The target was an integrase SAM-like N-terminal domain-containing protein from Streptomyces.

Target sequence: MTFDVVESAMEVSRDLAALSVPLVGELVAMDDPWEPYRLIDPAREAVEGARAFLQDLQGAGRSAATARSYGMDMLRWFRFLWAVDVPWDRASRIEARDFSRWLQVAGQPRRPHWRRPGEAGRWAAGGKPYAPSVRAHSETVLRSFYDFHRDIGSGPVLNPFPLDRSRRGRRAHAHRNPAHRPAPLRRL

Starting minibinder: SRSEDERILRRFEQLLAEFGYPPSVAALFDMSDAELDAFEAAALEAGRDDPALQKFIQEEVDFVREQ

Folding the sequences together gives this model.
Amino acid sequence: MTFDVVESAMEVSRDLAALSVPLVGELVAMDDPWEPYRLIDPAREAVEGARAFLQDLQGAGRSAATARSYGMDMLRWFRFLWAVDVPWDRASRIEARDFSRWLQVAGQPRRPHWRRPGEAGRWAAGGKPYAPSVRAHSETVLRSFYDFHRDIGSGPVLNPFPLDRSRRGRRAHAHRNPAHRPAPLRRL
Amino acid sequence: SRSEDERILRRFEQLLAEFGYPPSVAALFDMSDAELDAFEAAALEAGRDDPALQKFIQEEVDFVREQ
Repeated sequence: MTFDVVESAMEVSRDLAALSVPLVGELVAMDDPWEPYRLIDPAREAVEGARAFLQDLQGAGRSAATARSYGMDMLRWFRFLWAVDVPWDRASRIEARDFSRWLQVAGQPRRPHWRRPGEAGRWAAGGKPYAPSVRAHSETVLRSFYDFHRDIGSGPVLNPFPLDRSRRGRRAHAHRNPAHRPAPLRRL
Repeated sequence: SRSEDERILRRFEQLLAEFGYPPSVAALFDMSDAELDAFEAAALEAGRDDPALQKFIQEEVDFVREQ
């Protein structure tokens, strides 16, 4: 029977296609120029790690619109973490990879672009995964979030969202394959 | 304010759509360096009377360039 007792492989254990991620928590606009947006959890309490990062953005002179944009990316990540019951400061590259895979299979629950409420349901309802660029934006924001916390000693030692050097070079070319059909050059 | 931030994002999304991209800030990641430069220049010109929009455009483009 030793042949039937196989060493557990380190495999992805989560069934991401079956994972339900409730639309709990919220990014709340605050009437406060020092804290224009606040991320709140399902218990309506501030997510202090997110508050610290957003306050750092404000202190660095970043616009409130940027804080909102980054806050929405963070809300998506925190909703995932709450669903899998992992504290944000204990998240690893396993959670980050599972998050990226989940974004590819679960589709879009609600429009983050509420500024078009009359057209909120007009986009295709069926099975649209997040585009690679949407995932890249979220990963970049979350890398900055975890770099901030690592720098101040309040986050995981290993950033869950490492910089992908091939993507940086590929971003300049791969998203628009310029070698596929190069336009003729004309000098006028 | 919240309504000002919404206006800025909506205007930015409209500019992306005018250039043939999905109306999402993430669409910048679909651009080559040359396309990003062209979009930034056109978007800053379109927003020349809108300093808050210009600041947002510069921040989002610089964010993409740093990655």

All structures and binding outcomes described here were computed, and none has been measured.

The first variant combined A26K in the binder's second helix with F56A in its fourth. The starting design could not be placed reliably on the target, so neither old residue had known partners. The pair produced weaker predicted binding. Placement stayed uncertain, and neither the added charge nor the lost ring could be singled out.

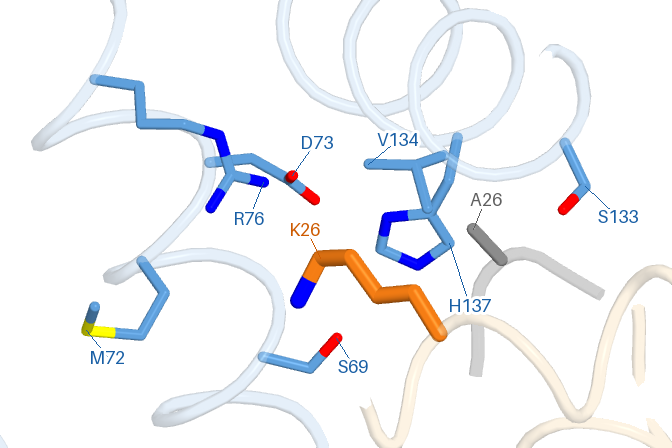
A26K near target Ser133, Val134 and His137, with the old side chain in gray, the new one in orange and target residues in blue. Each close-up shows one of several predicted models, with close polar atoms joined by dashes; the text goes by what most predictions agree on, which may be fewer bonds.

A27L enlarged another second-helix alanine with no assignable contacts. Predicted binding went down, and with no dependable model of the complex, the reason was unclear.

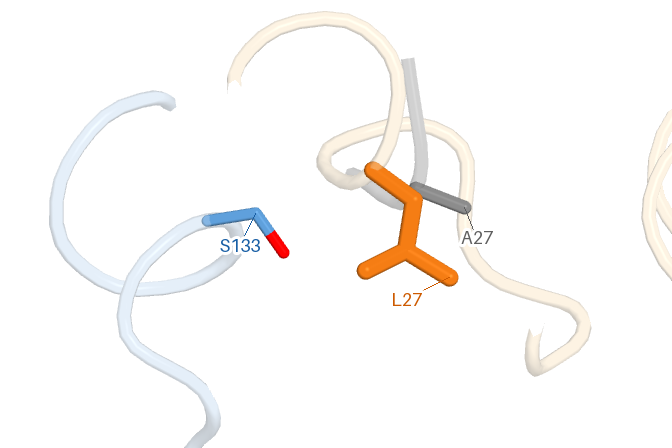
A27L beside target Ser133.

I8K, in the first helix, and E35I, in the third, also replaced residues without established partners. Introducing them lowered the predicted affinity. The binding mode remained unresolved, leaving no contacts to explain the drop.

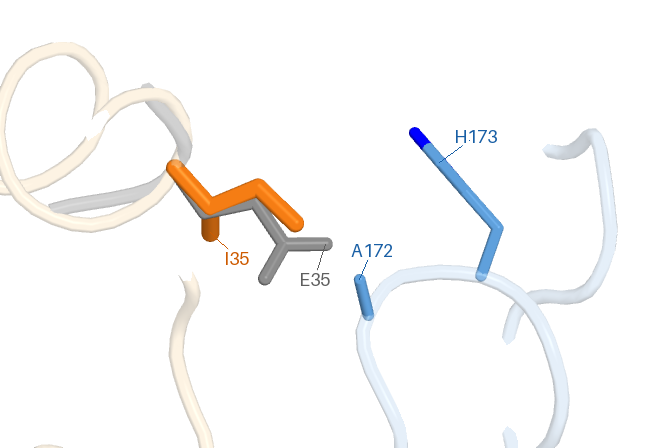
E35I near target Ala172 and His173, with the old binder superposed on the new pose.

M31Y put a ring in the loop after the second helix, where the methionine's contacts were likewise unknown. The modelled interface weakened, again without a trustworthy placement, and the starting sequence remained the working design.

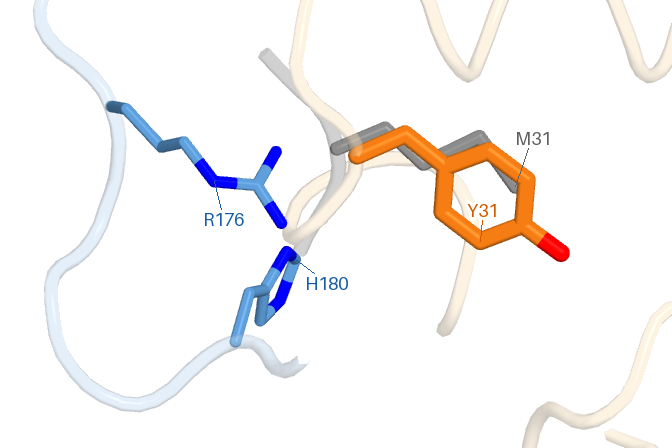
M31Y near target Arg176 and His180.

K55Q removed a positive charge from the fourth helix, at a lysine with no defined partner. The result was tighter predicted binding, and the binder now docked convincingly. Gln55 hydrogen-bonded to the backbone of target Gly61 and lay against Ser63. This target loop also carries Arg62, so a neutral amide probably suited it better than another positive charge. The variant became the working design.

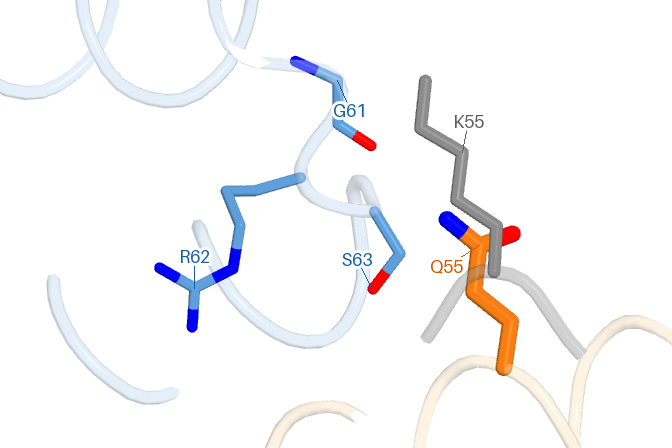
K55Q beside target Gly61, Arg62 and Ser63.

Next came F29Y with D33E. Binder Phe29, in the second helix, rested against target Ala136, His137, Thr140 and Arg167, while Asp33, in the third, only grazed Arg170 and His173. Computed binding fell. The placement became unreliable again, and the pair was dropped.

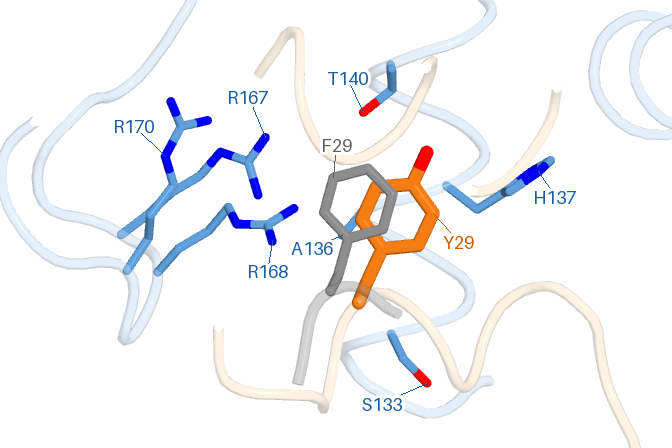
F29Y among target Ala136, His137, Thr140 and Arg167.

F29Y was then tried alone, altering the same ring against target Ala136, His137, Thr140 and Arg167. It too lowered the predicted affinity and left no credible docking, so D33E was not needed for the loss. The site may have lacked room for the added hydroxyl, or a partner to satisfy it.

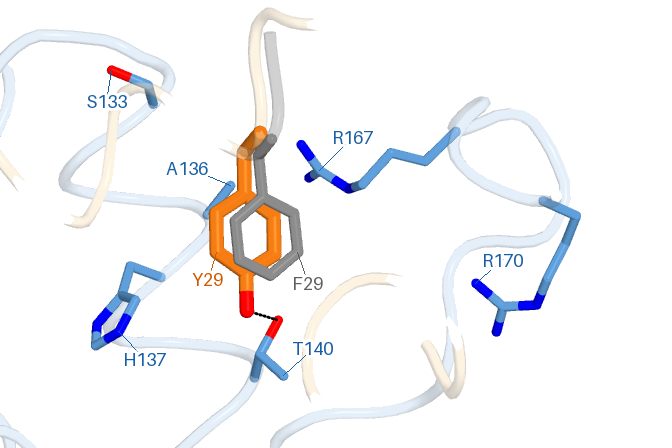
F29Y alone, with target Ser133, Ala136, His137 and Thr140.

E60W and E66Q both changed the fourth helix. Binder Glu60 brushed target Thr66, Ser69, Tyr70 and His137, whereas Glu66 had no persistent partner. The modelled interface stayed about as strong. The binder shifted, and Trp60 settled against all four target residues, hydrogen-bonding to Thr66, while Gln66 stayed free. The extra contact brought no evident benefit, and neither mutation was kept.

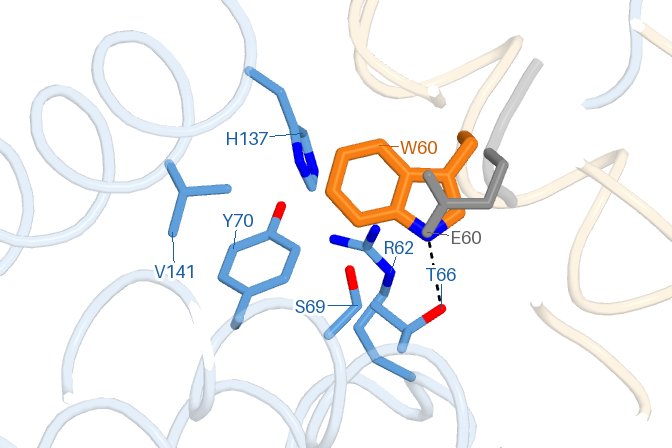
E60W against target Thr66, Ser69, Tyr70 and His137.

A26P replaced a binder alanine nestled against target Ser133, Val134 and His137. Predicted binding was essentially unaltered. Proline kept those partners, though the binder moved and its Glu59 no longer packed against target Ser63. A compact nonpolar side chain of either kind seemed to fit, and the working design retained alanine.

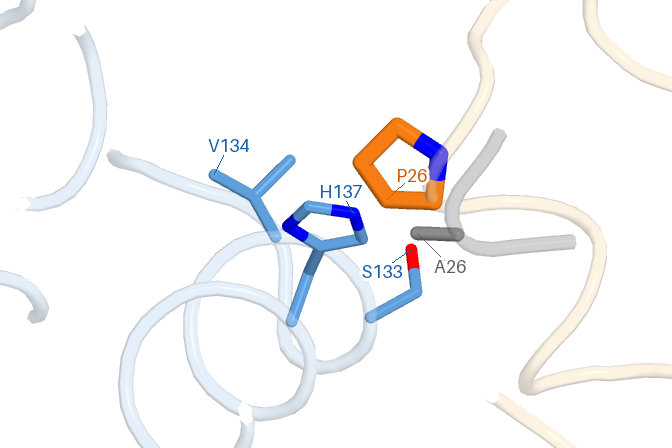
A26P against target Ser133, Val134 and His137.

Another variant brought together A27P, E59K and Q67E. Binder Ala27 skimmed target Ser133. Glu59, in the fourth helix, lay against Arg62 and Ser63, with hydrogen bonds to Thr66 and to the side chain and backbone of Ser63. The terminal Gln67 touched Thr140 and hydrogen-bonded to Arg143. Predicted binding declined, and the complex lost its definition. Reversing the charge beside target Arg62 was a plausible cause, but proline could also have disturbed the second helix, and no mutation was isolated. All three were discarded.

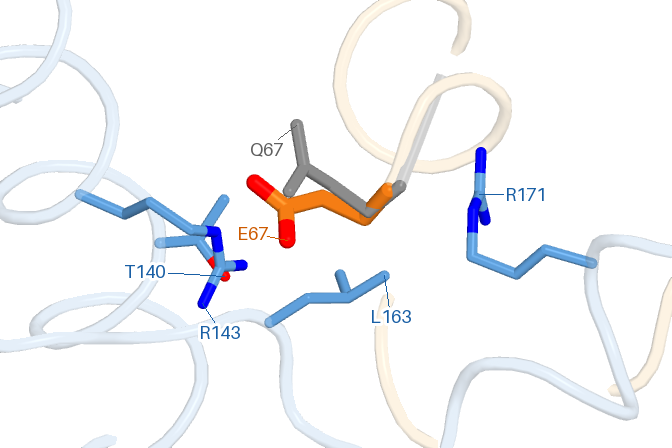
Q67E near target Thr140, Arg143, Leu163 and Arg171, with the variant superposed on the earlier design's pose.

F29M was combined with S32D in the following loop and A34D in the third helix. Binder Phe29 still sat against target Ala136, His137, Thr140 and Arg167, while Ser32 and Ala34 made no lasting contacts. Introducing the three raised the predicted affinity. In a shifted pose, Met29 lay along target Ser133, Ala136 and His137, and its backbone hydrogen-bonded to Arg167. Asp32 lightly touched Arg171 and His180, and Asp34 stayed clear. Flexible methionine may have fitted more easily than a rigid ring, or the added acids may have complemented this arginine-rich region. All three entered the working design.

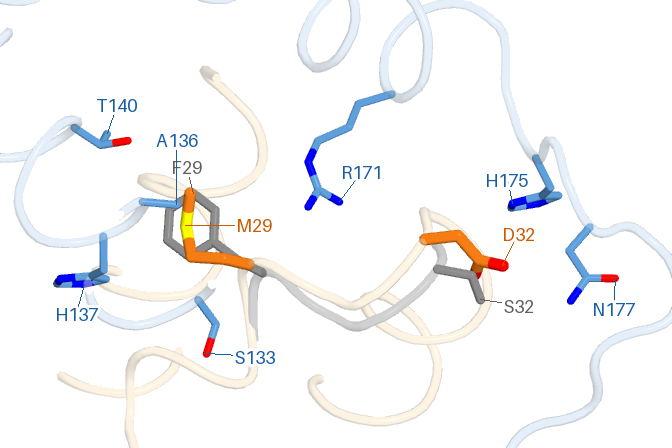
F29M and S32D with target Ser133, Ala136, His137 and Arg171.

L9F and E60Q followed. Binder Leu9, in the first helix, just reached target Arg68, and Glu60 by now hydrogen-bonded to His137. The modelled interface strengthened. Phe9 spread across target Ala65, Arg68 and Ser69, and Gln60 hydrogen-bonded to Thr66. As the binder moved, it lost salt bridges from its Glu6 to Arg68 and its Glu59 to Arg62, along with the contact between its Ile8 and Ala65. The ring's broader coverage of the target helix may have outweighed these losses, though Gln60 could have contributed. Both were carried forward.

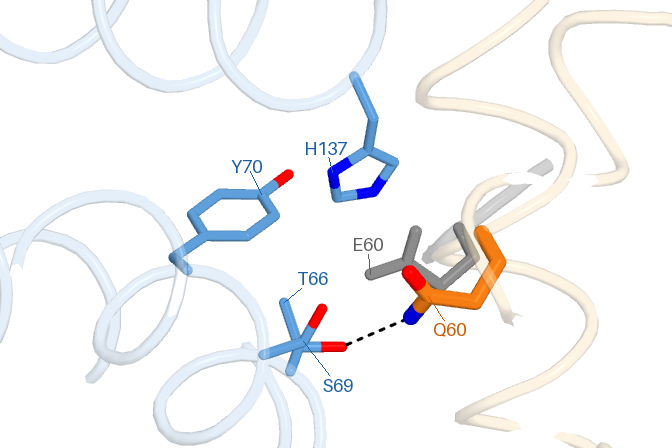
E60Q with target Thr66, Ser69, Tyr70 and His137.

E6D and V64A shortened side chains in the first and fourth helices. Binder Glu6 now had only a glancing contact with target Arg68, as did Val64 with Arg170. The pair produced tighter predicted binding. The pose adjusted and Asp6 formed a salt bridge with Arg68, while the Ala64 side chain had no regular partner. The shorter acid may have presented its charge better, although trimming the valine could also have helped the binder settle. Both joined the working design.

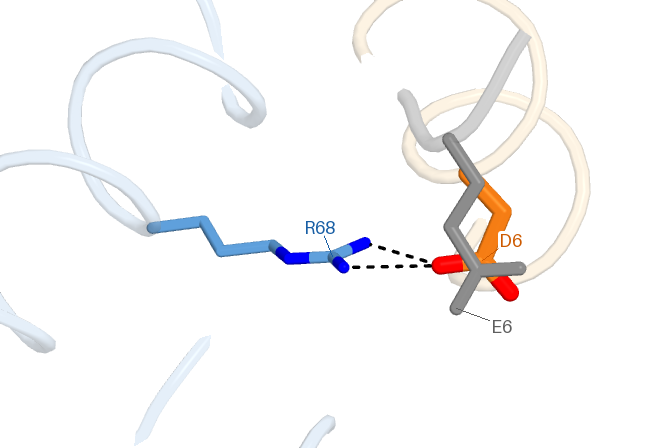
E6D beside target Arg68.

R2Q and D30N each removed a charge. Binder Arg2, in the first helix, leaned on Ala29 in a target strand, and Asp30, in the second, grazed Ser133. Computed binding moved in no clear direction. Despite a shift, Gln2 kept the Ala29 contact, and Asn30 brushed Ser133 and Arg167. Neither charge appeared essential, unless their effects cancelled, and the working design stood.

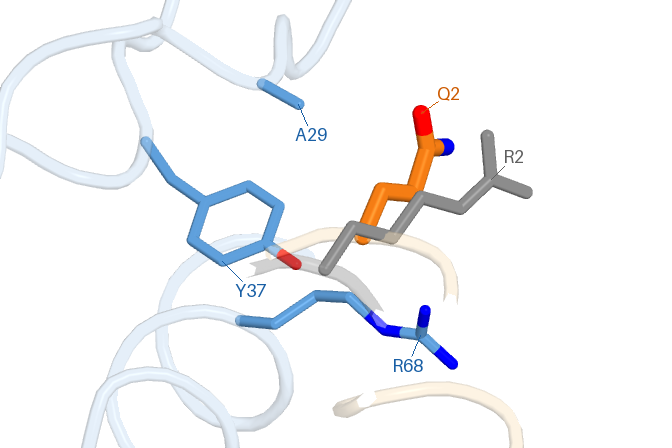
R2Q near target Ala29, Tyr37 and Arg68.

R2K and D5E preserved their charges in the first helix. Binder Arg2 contacted target Ala29, while Asp5 hydrogen-bonded to Tyr37 and sat against Tyr37, Ala64 and Ala65. Introducing the pair raised the predicted affinity. With the binder repositioned, Glu5 kept those interactions and also reached Arg68. Lys2 remained on Ala29, though close to the positive charge of Arg68. The longer acid's reach offered a likely explanation, but the mutations were not tested separately. Both were kept.

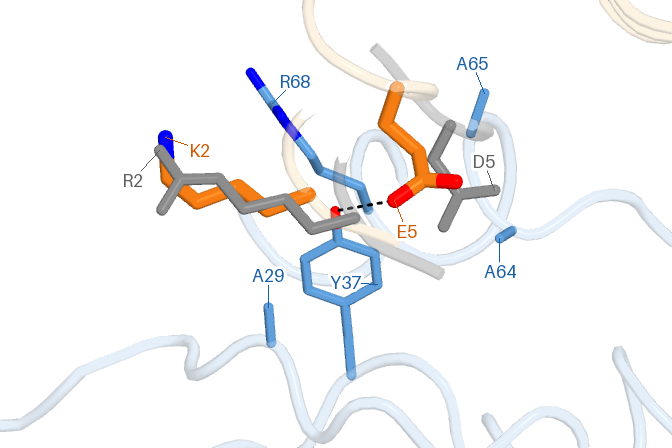
D5E and R2K with target Ala29, Tyr37, Ala64, Ala65 and Arg68.

That variant was the best overall, with a confidently modelled interface and far better predicted binding than the start. It carried R2K, D5E, E6D, L9F, F29M, S32D, A34D, K55Q, E60Q and V64A.

Final sequence: SKSEEDRIFRRFEQLLAEFGYPPSVAALMDMDDDELDAFEAAALEAGRDDPALQQFIQEQVDFAREQ

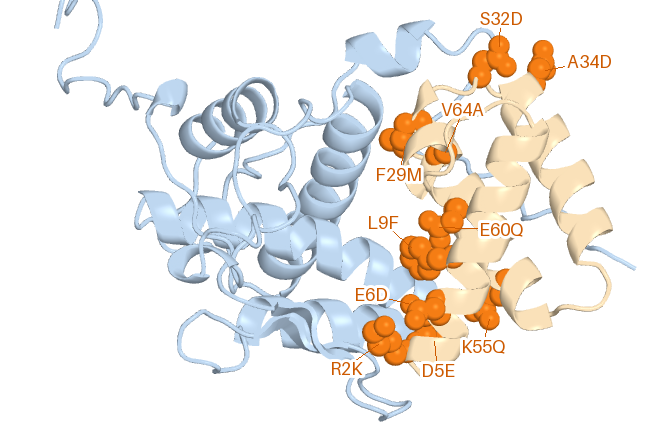
The final complex, with the target in pale blue, the binder in pale orange and side chains that differ from the start as orange spheres.

Against this arginine-rich target, the predictions favored nonpolar packing bordered by acids and neutral amides. In the binder's first helix, that meant Glu5 at target Tyr37, Asp6 paired with Arg68, and Phe9 across Ala65, Arg68 and Ser69. In the second, it meant a compact residue at position 26 and a hydroxyl-free, nonpolar one such as methionine at 29, both against target Ser133 and His137. Binder Asp33 formed a salt bridge with target Arg171, which also hydrogen-bonded to the backbones of Met31 and Ala64.

Along the fourth helix, the favored design used binder Gln55, Glu59 and Gln60 to hydrogen-bond with target Gly61, Ser63 and Thr66, and the terminal Gln67 reached Arg167. Binder Phe56 covered target Ala65 and Thr66, while Phe63, never varied, lay against Tyr70, His137, Thr140 and Val141.

The clearest predicted preferences, from single mutations, were for glutamine over lysine at 55 and against tyrosine at 29. Leucine at 27 and tyrosine at 31 were also disfavored, though only while placement was uncertain. Lysine at 26 or 59 and loss of the ring at 56 deserve more tentative caution, having appeared only in combinations.